# Reading a helical minibinder against a DUF6883 domain

The target is a bacterial DUF6883 domain-containing protein, and the binder is an 88-residue minibinder.

Target sequence: MHIPNPDQARVERPKILEYLLNREHPDGQSKARFFEQCGFRRSQWRRLAEALRNQARRSEVTAVRESPHGTRYVVEGPIDTPTGNRPEVRTVWIIEQDQSEPGSRLVTAYPLSSSDR

Starting binder: MRRRSERLRREIRELLERFKEFLRREVGLTPEEVERLFSGVDIDDPNFLSKITEIELQMQKKTDKKKIKRWLKYFFEEFEYFEIFLVQ

Co-folded model of the target and the binder:
């Protein structure tokens, strides 16, 4: 099972620039460090967006959670990176309850830790 | 589940501390205001996410800055993510 409409999955520019590649975000800084170490850069934010979309397209959904806010899909699998490493990451996607867009939106992403193995 | 649960609890506590610091620095709350807002917040409470949601909504009303509103939303989405894995 894959996320719904995987070719239409959306990764918002502010999510990348203000969070996932933003060392100044109080909660996002460790994620920014990780993705920067993989070779992702803020000036090429679309490279991270596409890598995250590709991870969700190629990997299977490991959990589905429904809530009043919508349906969340958890995807675990490797991400292709500019340095050539393929670390395992977890991405979370949402189809919000009243959204008009056909694809899911990225909620968060992070490396899978050794405690998951 | 015990090892995941303890690690996830530590991560949630760390996230709470980062959220409180963000509220003080970027939203402008005093330490006393933060203490009052979080006095009933417990990560083991079934209503934990509801209480975080109430705090987020109150903070959304305190700022007109779109960047701060987006950062508040990102914090909330991380809390919501951790709740998925605390309750198994």

The starting design rests mainly on its fourth helix. One end, carrying R70, W71, Y74 and F75, meets the target's P14 to Y19 helix and H25 to D27 loop. The other, carrying E80, Y81, I84 and F85, lies across the target's strands. The binder's first helix adds contacts with target P26, D27, S115 and D116.

All structures and outcomes here are computed: a score for the modelled interface, not an experiment, settles each comparison. Every variant is made from and compared with the parent sequence, meaning the best design so far. Swapped positions always belong to the binder.

## Along the fourth helix

Problem: What follows from E to T at position 77 and E to L at position 78? E77 forms salt bridges with target K15 and R105. E78 pairs with target K31 and hydrogen-bonds to Y19 and T108.

Solution: The variant is predicted to bind worse, and it has no reliable pose. Removing two acids that face basic residues is the likely cost, though their shares cannot be separated.

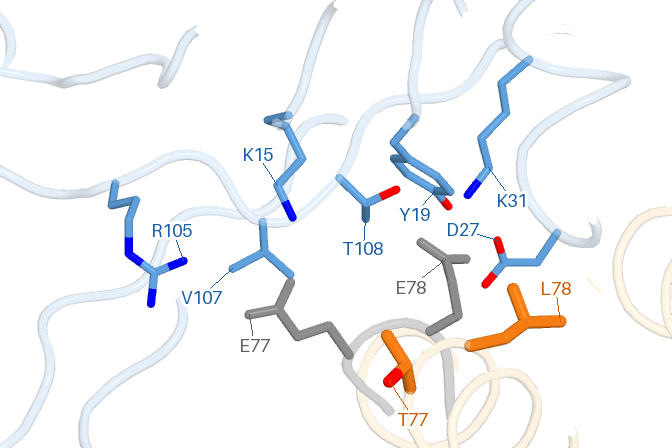
E to T at 77 and E to L at 78 near target K15, Y19, K31 and R105, with old side chains gray, new ones orange and target residues blue. Only one of the repeated predictions is pictured each time, with dashes for its possible hydrogen bonds; the description keeps to bonds found in a majority of the models.

Problem: How does R to K at position 70 fare alongside F to W at position 85? R70 touches target P14 and pairs with E18, while F85 rests on target V74 and R90.

Solution: It is inferior by the score, with its placement uncertain. Lysine keeps the charge but has less reach, and tryptophan adds bulk; either could be responsible.

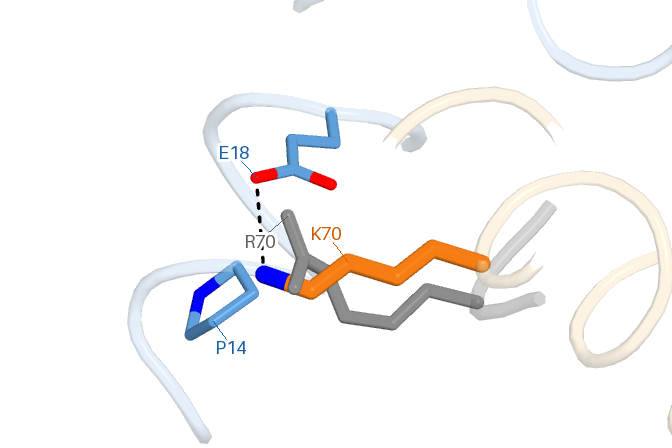
R to K at 70 beside target P14 and E18.

## The target's H25 to D27 loop and tail

Problem: Binder F22 leans on target P26, and binder F75 covers H25, P26 and D27. What happens with F to Y at position 22 and F to I at position 75?

Solution: Predicted binding is worse, and no dependable pose emerges. The loop may prefer a flat ring to branched isoleucine, but the added hydroxyl at 22 could also matter.

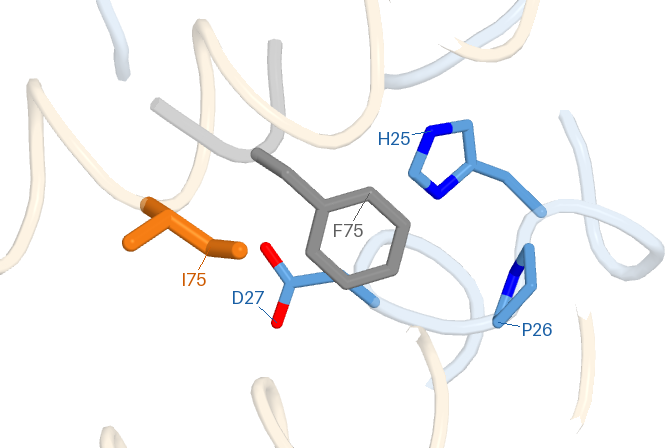
F to I at 75, laid onto the parent's pose, with target H25, P26 and D27.

Problem: R7, on the first helix, hydrogen-bonds to target S115 and pairs with D116. What does R to Q at position 7 do?

Solution: The score rates this variant inferior, and its position is unresolved. Neutral glutamine cannot form a salt bridge, which suggests that this outlying charge pair contributes.

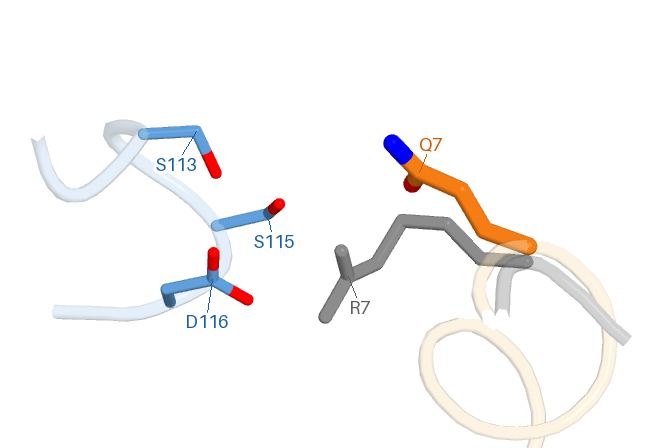
R to Q at 7 near target S113, S115 and D116.

## Acids facing the target's strands

Problem: E80 lies against target R72 and forms a salt bridge with it. How does E to D at position 80 compare?

Solution: It is predicted to bind worse, without a trustworthy pose. The charge is unchanged, so the shorter side chain's loss of reach or packing surface is the probable cause.

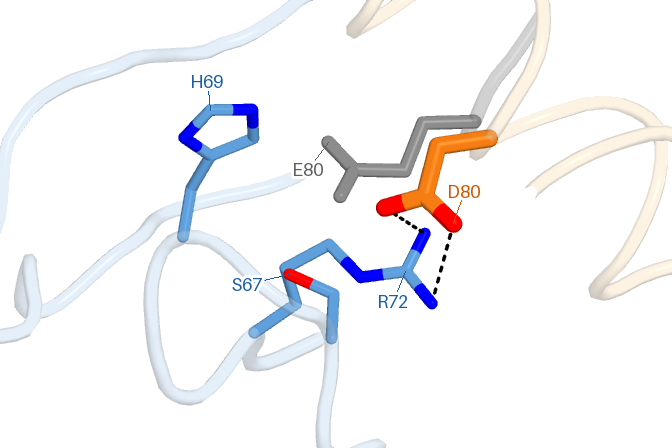
E to D at 80 near target S67, H69 and R72.

Problem: E83 has no lasting contact with the target. What comes of E to D at position 83?

Solution: The variant is superior by the score and becomes the parent sequence. D83 forms a salt bridge with target R72 and a backbone hydrogen bond with R65. Target Y110 now hydrogen-bonds to binder E78 instead of Y81. The shorter acid seems to hold its charge where R72 can use it.

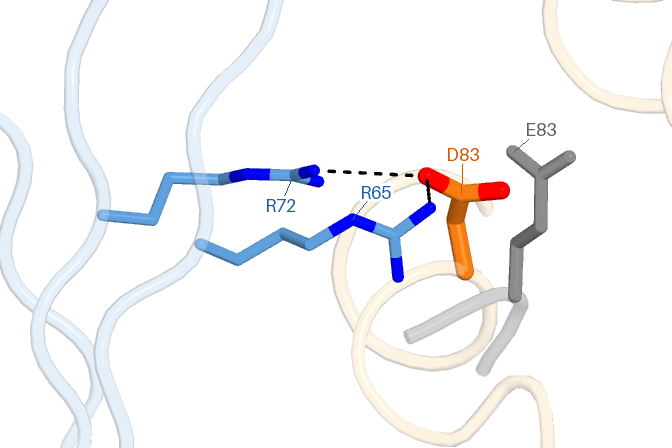
E to D at 83 with target R65 and R72.

Problem: E77 pairs with target K15 and R105 and touches V107, while F85 now rests on target R90. What about E to D at position 77 with F to M at position 85?

Solution: Predicted binding is better, so both swaps enter the parent sequence. D77 keeps all three partners, and M85 reaches target V74 as well as R90. Binder W71 gains a hydrogen bond to target E18 and binder F82 meets Y110, although I84 loses some contact. Flexible methionine may fit the strands more easily, but neither swap is tested alone.

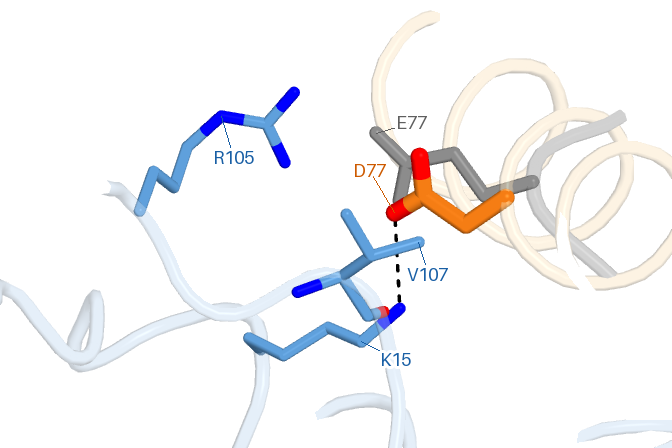
E to D at 77 among target K15, R105 and V107.

## Charges and rings across the main contact face

Problem: R70 still touches target P14 and pairs with E18. What is the effect of R to D at position 70?

Solution: This variant is predicted to bind far worse and cannot be placed reliably. Putting an acid opposite E18 probably turns attraction into repulsion.

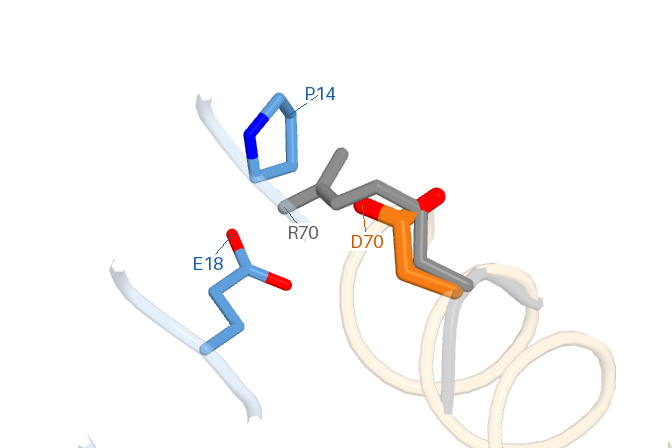
R to D at 70, laid onto the parent's pose, with target P14 and E18.

Problem: Y81 hydrogen-bonds to target R90 and nestles against V92, T108 and Y110. I84 touches target R65, R72 and V74. How do Y to F at position 81 and I to Y at position 84 fare?

Solution: The pair is far inferior by the score, leaving the pose in doubt. Phenylalanine lacks the hydroxyl for hydrogen bonding, and tyrosine may crowd the space at 84. Either or both may be at fault.

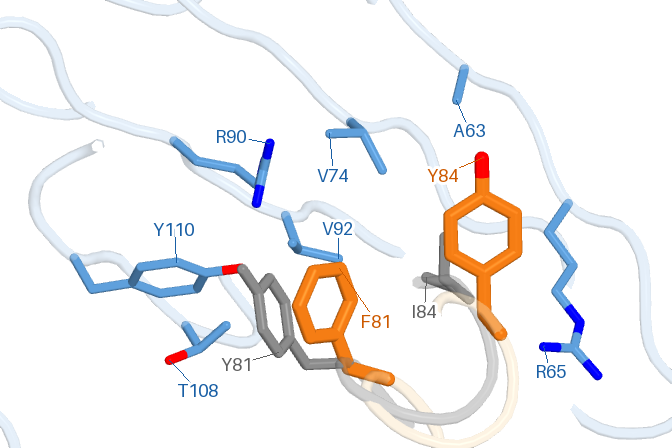
Y to F at 81 and I to Y at 84 near target R65, V74, R90, V92 and Y110.

Problem: What results from Y to R at position 74 and E to D at position 78? Binder Y74 lies on target P14, K15 and Y19, hydrogen-bonding to the backbone of the first two. E78 bonds to target Y19, T108, Y110 and K31.

Solution: Far worse binding is predicted, with no settled pose. Arginine would bring positive charge near K15, and aspartate may fall short of E78's partners. The two effects remain entangled.

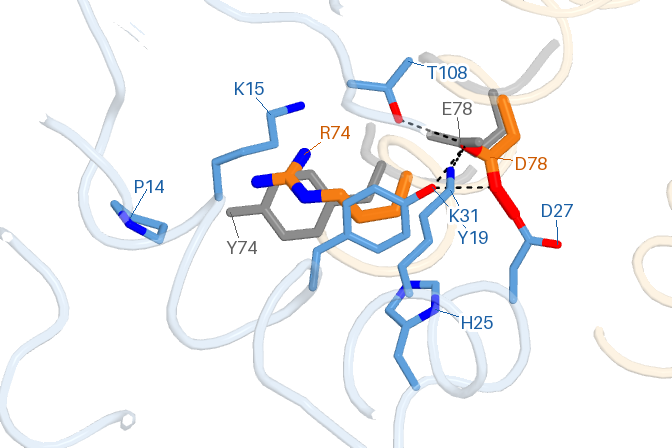
Y to R at 74 and E to D at 78 near target P14, K15, Y19, K31 and T108.

Problem: R4 hydrogen-bonds to the backbone of target D116. W71 hydrogen-bonds to target E18 and covers H25 and P26. What do R to L at position 4 and W to Y at position 71 bring?

Solution: By the score, the variant is inferior. L4 makes no persistent contact. Y71 stays on H25 and P26 but bonds to target N22 instead of E18, and binder F82 leaves Y110. Losing either original hydrogen bond could explain the drop.

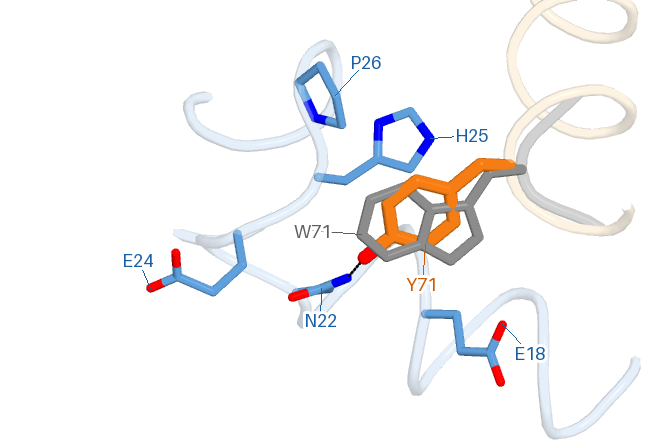
W to Y at 71 with target E18, N22, H25 and P26.

Problem: I84 sits against target R65, R72 and V74, while Q88, just past the helix, only grazes target A63 and R65. How do I to Q at position 84 and Q to R at position 88 compare?

Solution: Together they are predicted to bind far worse, and the placement is unreliable. Glutamine makes a nonpolar contact polar, and arginine adds positive charge near R65; either could hurt.

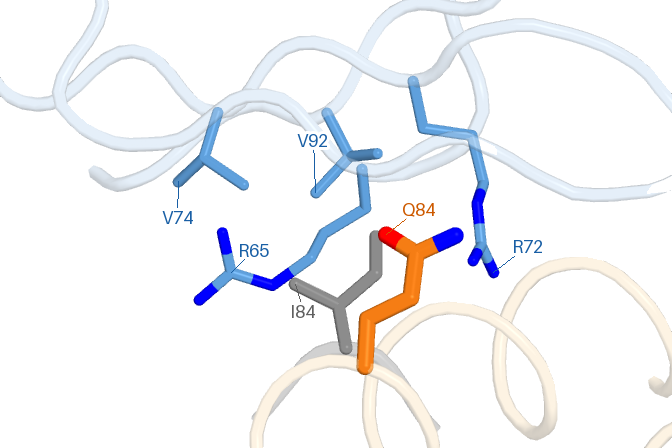
I to Q at 84, laid onto the parent's pose, with target R65, R72, V74 and V92.

## The third helix

Problem: Binder S50 has no regular partner on the target. Does S to D at position 50 change anything?

Solution: The variant is inferior by the score. D50 has no regular partner either, so the contacts do not explain this result.

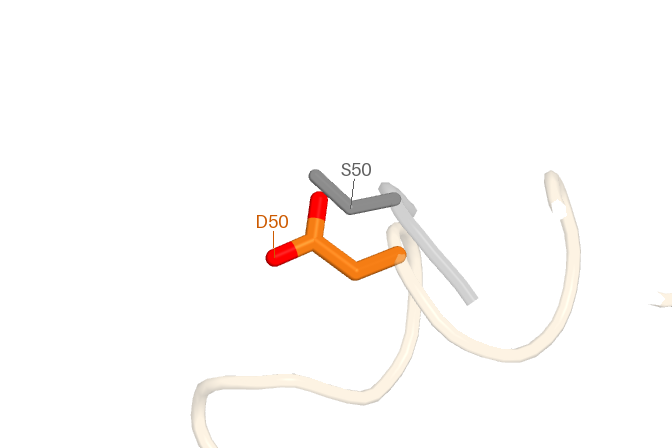
S to D at 50, with no target residue close enough to be drawn.

## Opposite the target's E18 and arginines

Problem: R70 pairs with target E18, and I84 rests on target R65, R72 and V74. What follows from R to E at position 70 with I to Y at position 84?

Solution: Predicted binding is far worse, and no firm pose appears. Repulsion from E18 would agree with the aspartate result at 70. Tyrosine at 84 appears in a second poor variant, but again not alone.

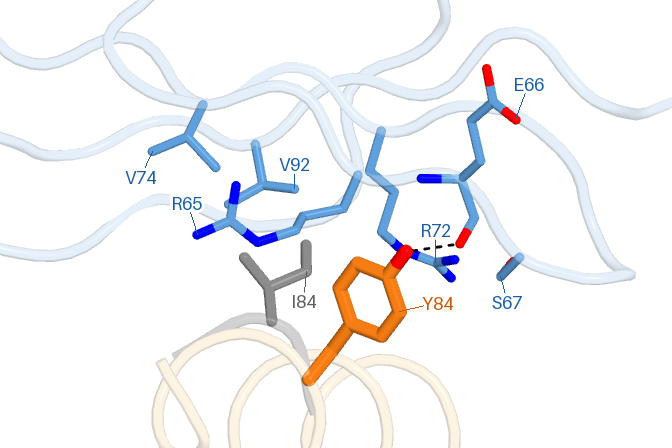
I to Y at 84 near target R65, R72, V74 and V92.

Problem: D83 forms a salt bridge with target R72. What does D to E at position 83 do in the current parent sequence?

Solution: The score finds it far inferior, with an uncertain pose. Glutamate now trails aspartate in two backgrounds, suggesting that length matters here as well as charge.

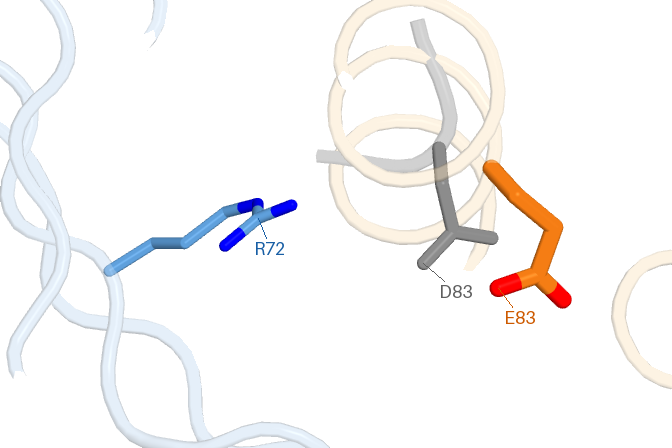
D to E at 83 beside target R72.

Problem: K73 sits close to target R105, another positive charge. How does K to Q at position 73 fare?

Solution: It is predicted to bind far worse, and Q73 holds no stable contact. Removing a like charge might be expected to help, so these contacts offer no explanation. Lysine may contribute through longer-range attraction or within the binder.

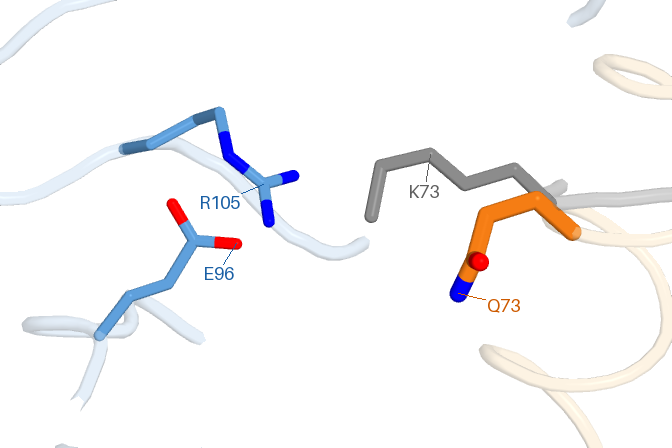
K to Q at 73 near target E96 and R105.

Problem: E80 now rests on target R72 without a salt bridge. What comes of E to L at position 80?

Solution: This variant is predicted to bind better and takes over as the parent sequence. L80 touches target H69 and R72, with a backbone hydrogen bond to R72. Binder L49 also reaches H69, while binder F82 leaves Y110. With D83 supplying the charge, nonpolar surface seems more useful at 80, consistent with the earlier loss from small, polar aspartate.

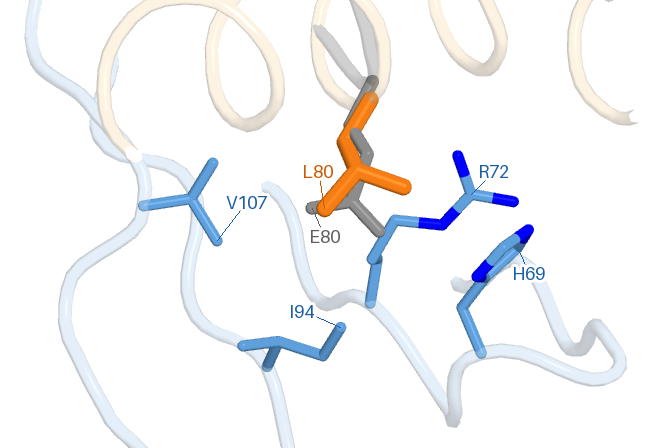
E to L at 80 with target H69, R72, I94 and V107.

Problem: V87 leans on target R65. What is the effect of V to S at position 87?

Solution: The variant is superior by the score, and the swap is kept. S87 still touches R65, and binder D83 gains a salt bridge to that arginine. The smaller, polar side chain may give R65 room to approach the acid.

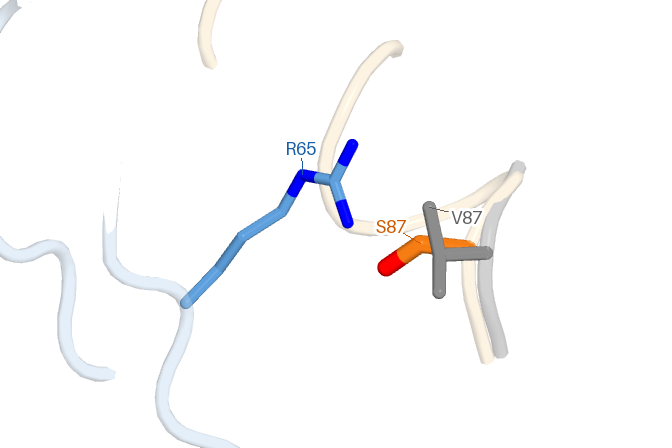
V to S at 87 beside target R65.

## What this target wants from a binder

The overall best design carries D77, L80, D83, M85 and S87. Its modelled interface is confident, and it is predicted to bind far better than the starting design.

Final binder: MRRRSERLRREIRELLERFKEFLRREVGLTPEEVERLFSGVDIDDPNFLSKITEIELQMQKKTDKKKIKRWLKYFFDEFLYFDIMLSQ

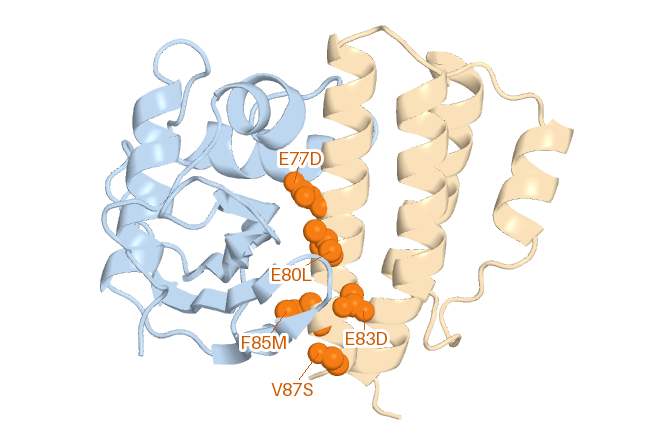
The whole final complex, with the target pale blue, the binder pale orange and side chains that differ from the start as orange spheres.

The predictions favor a helix that matches the target's charges. Binder R70 faces target E18, and binder R7 reaches D116. Acids at 77 and 78 meet target K15, R105 and K31, while a short aspartate at 83 serves both R65 and R72. Lysine is favored at 73, where the final model shows a salt bridge to target E12.

Around these pairs, the predictions favor leucine at 80 against target H69 and R72, and a small serine at 87. The best design also has W71, Y74 and F75 on the target's helix and loop, and Y81, I84 and M85 on its strands. Those choices are less certain individually, because they change only in paired swaps.

The predictions argue against an acid at 70, glutamine at 7 or 73, aspartate at 50 or 80, and glutamate at 83. More tentatively, they discourage removing the acids at 77 and 78 or putting a bulky or polar residue at 84.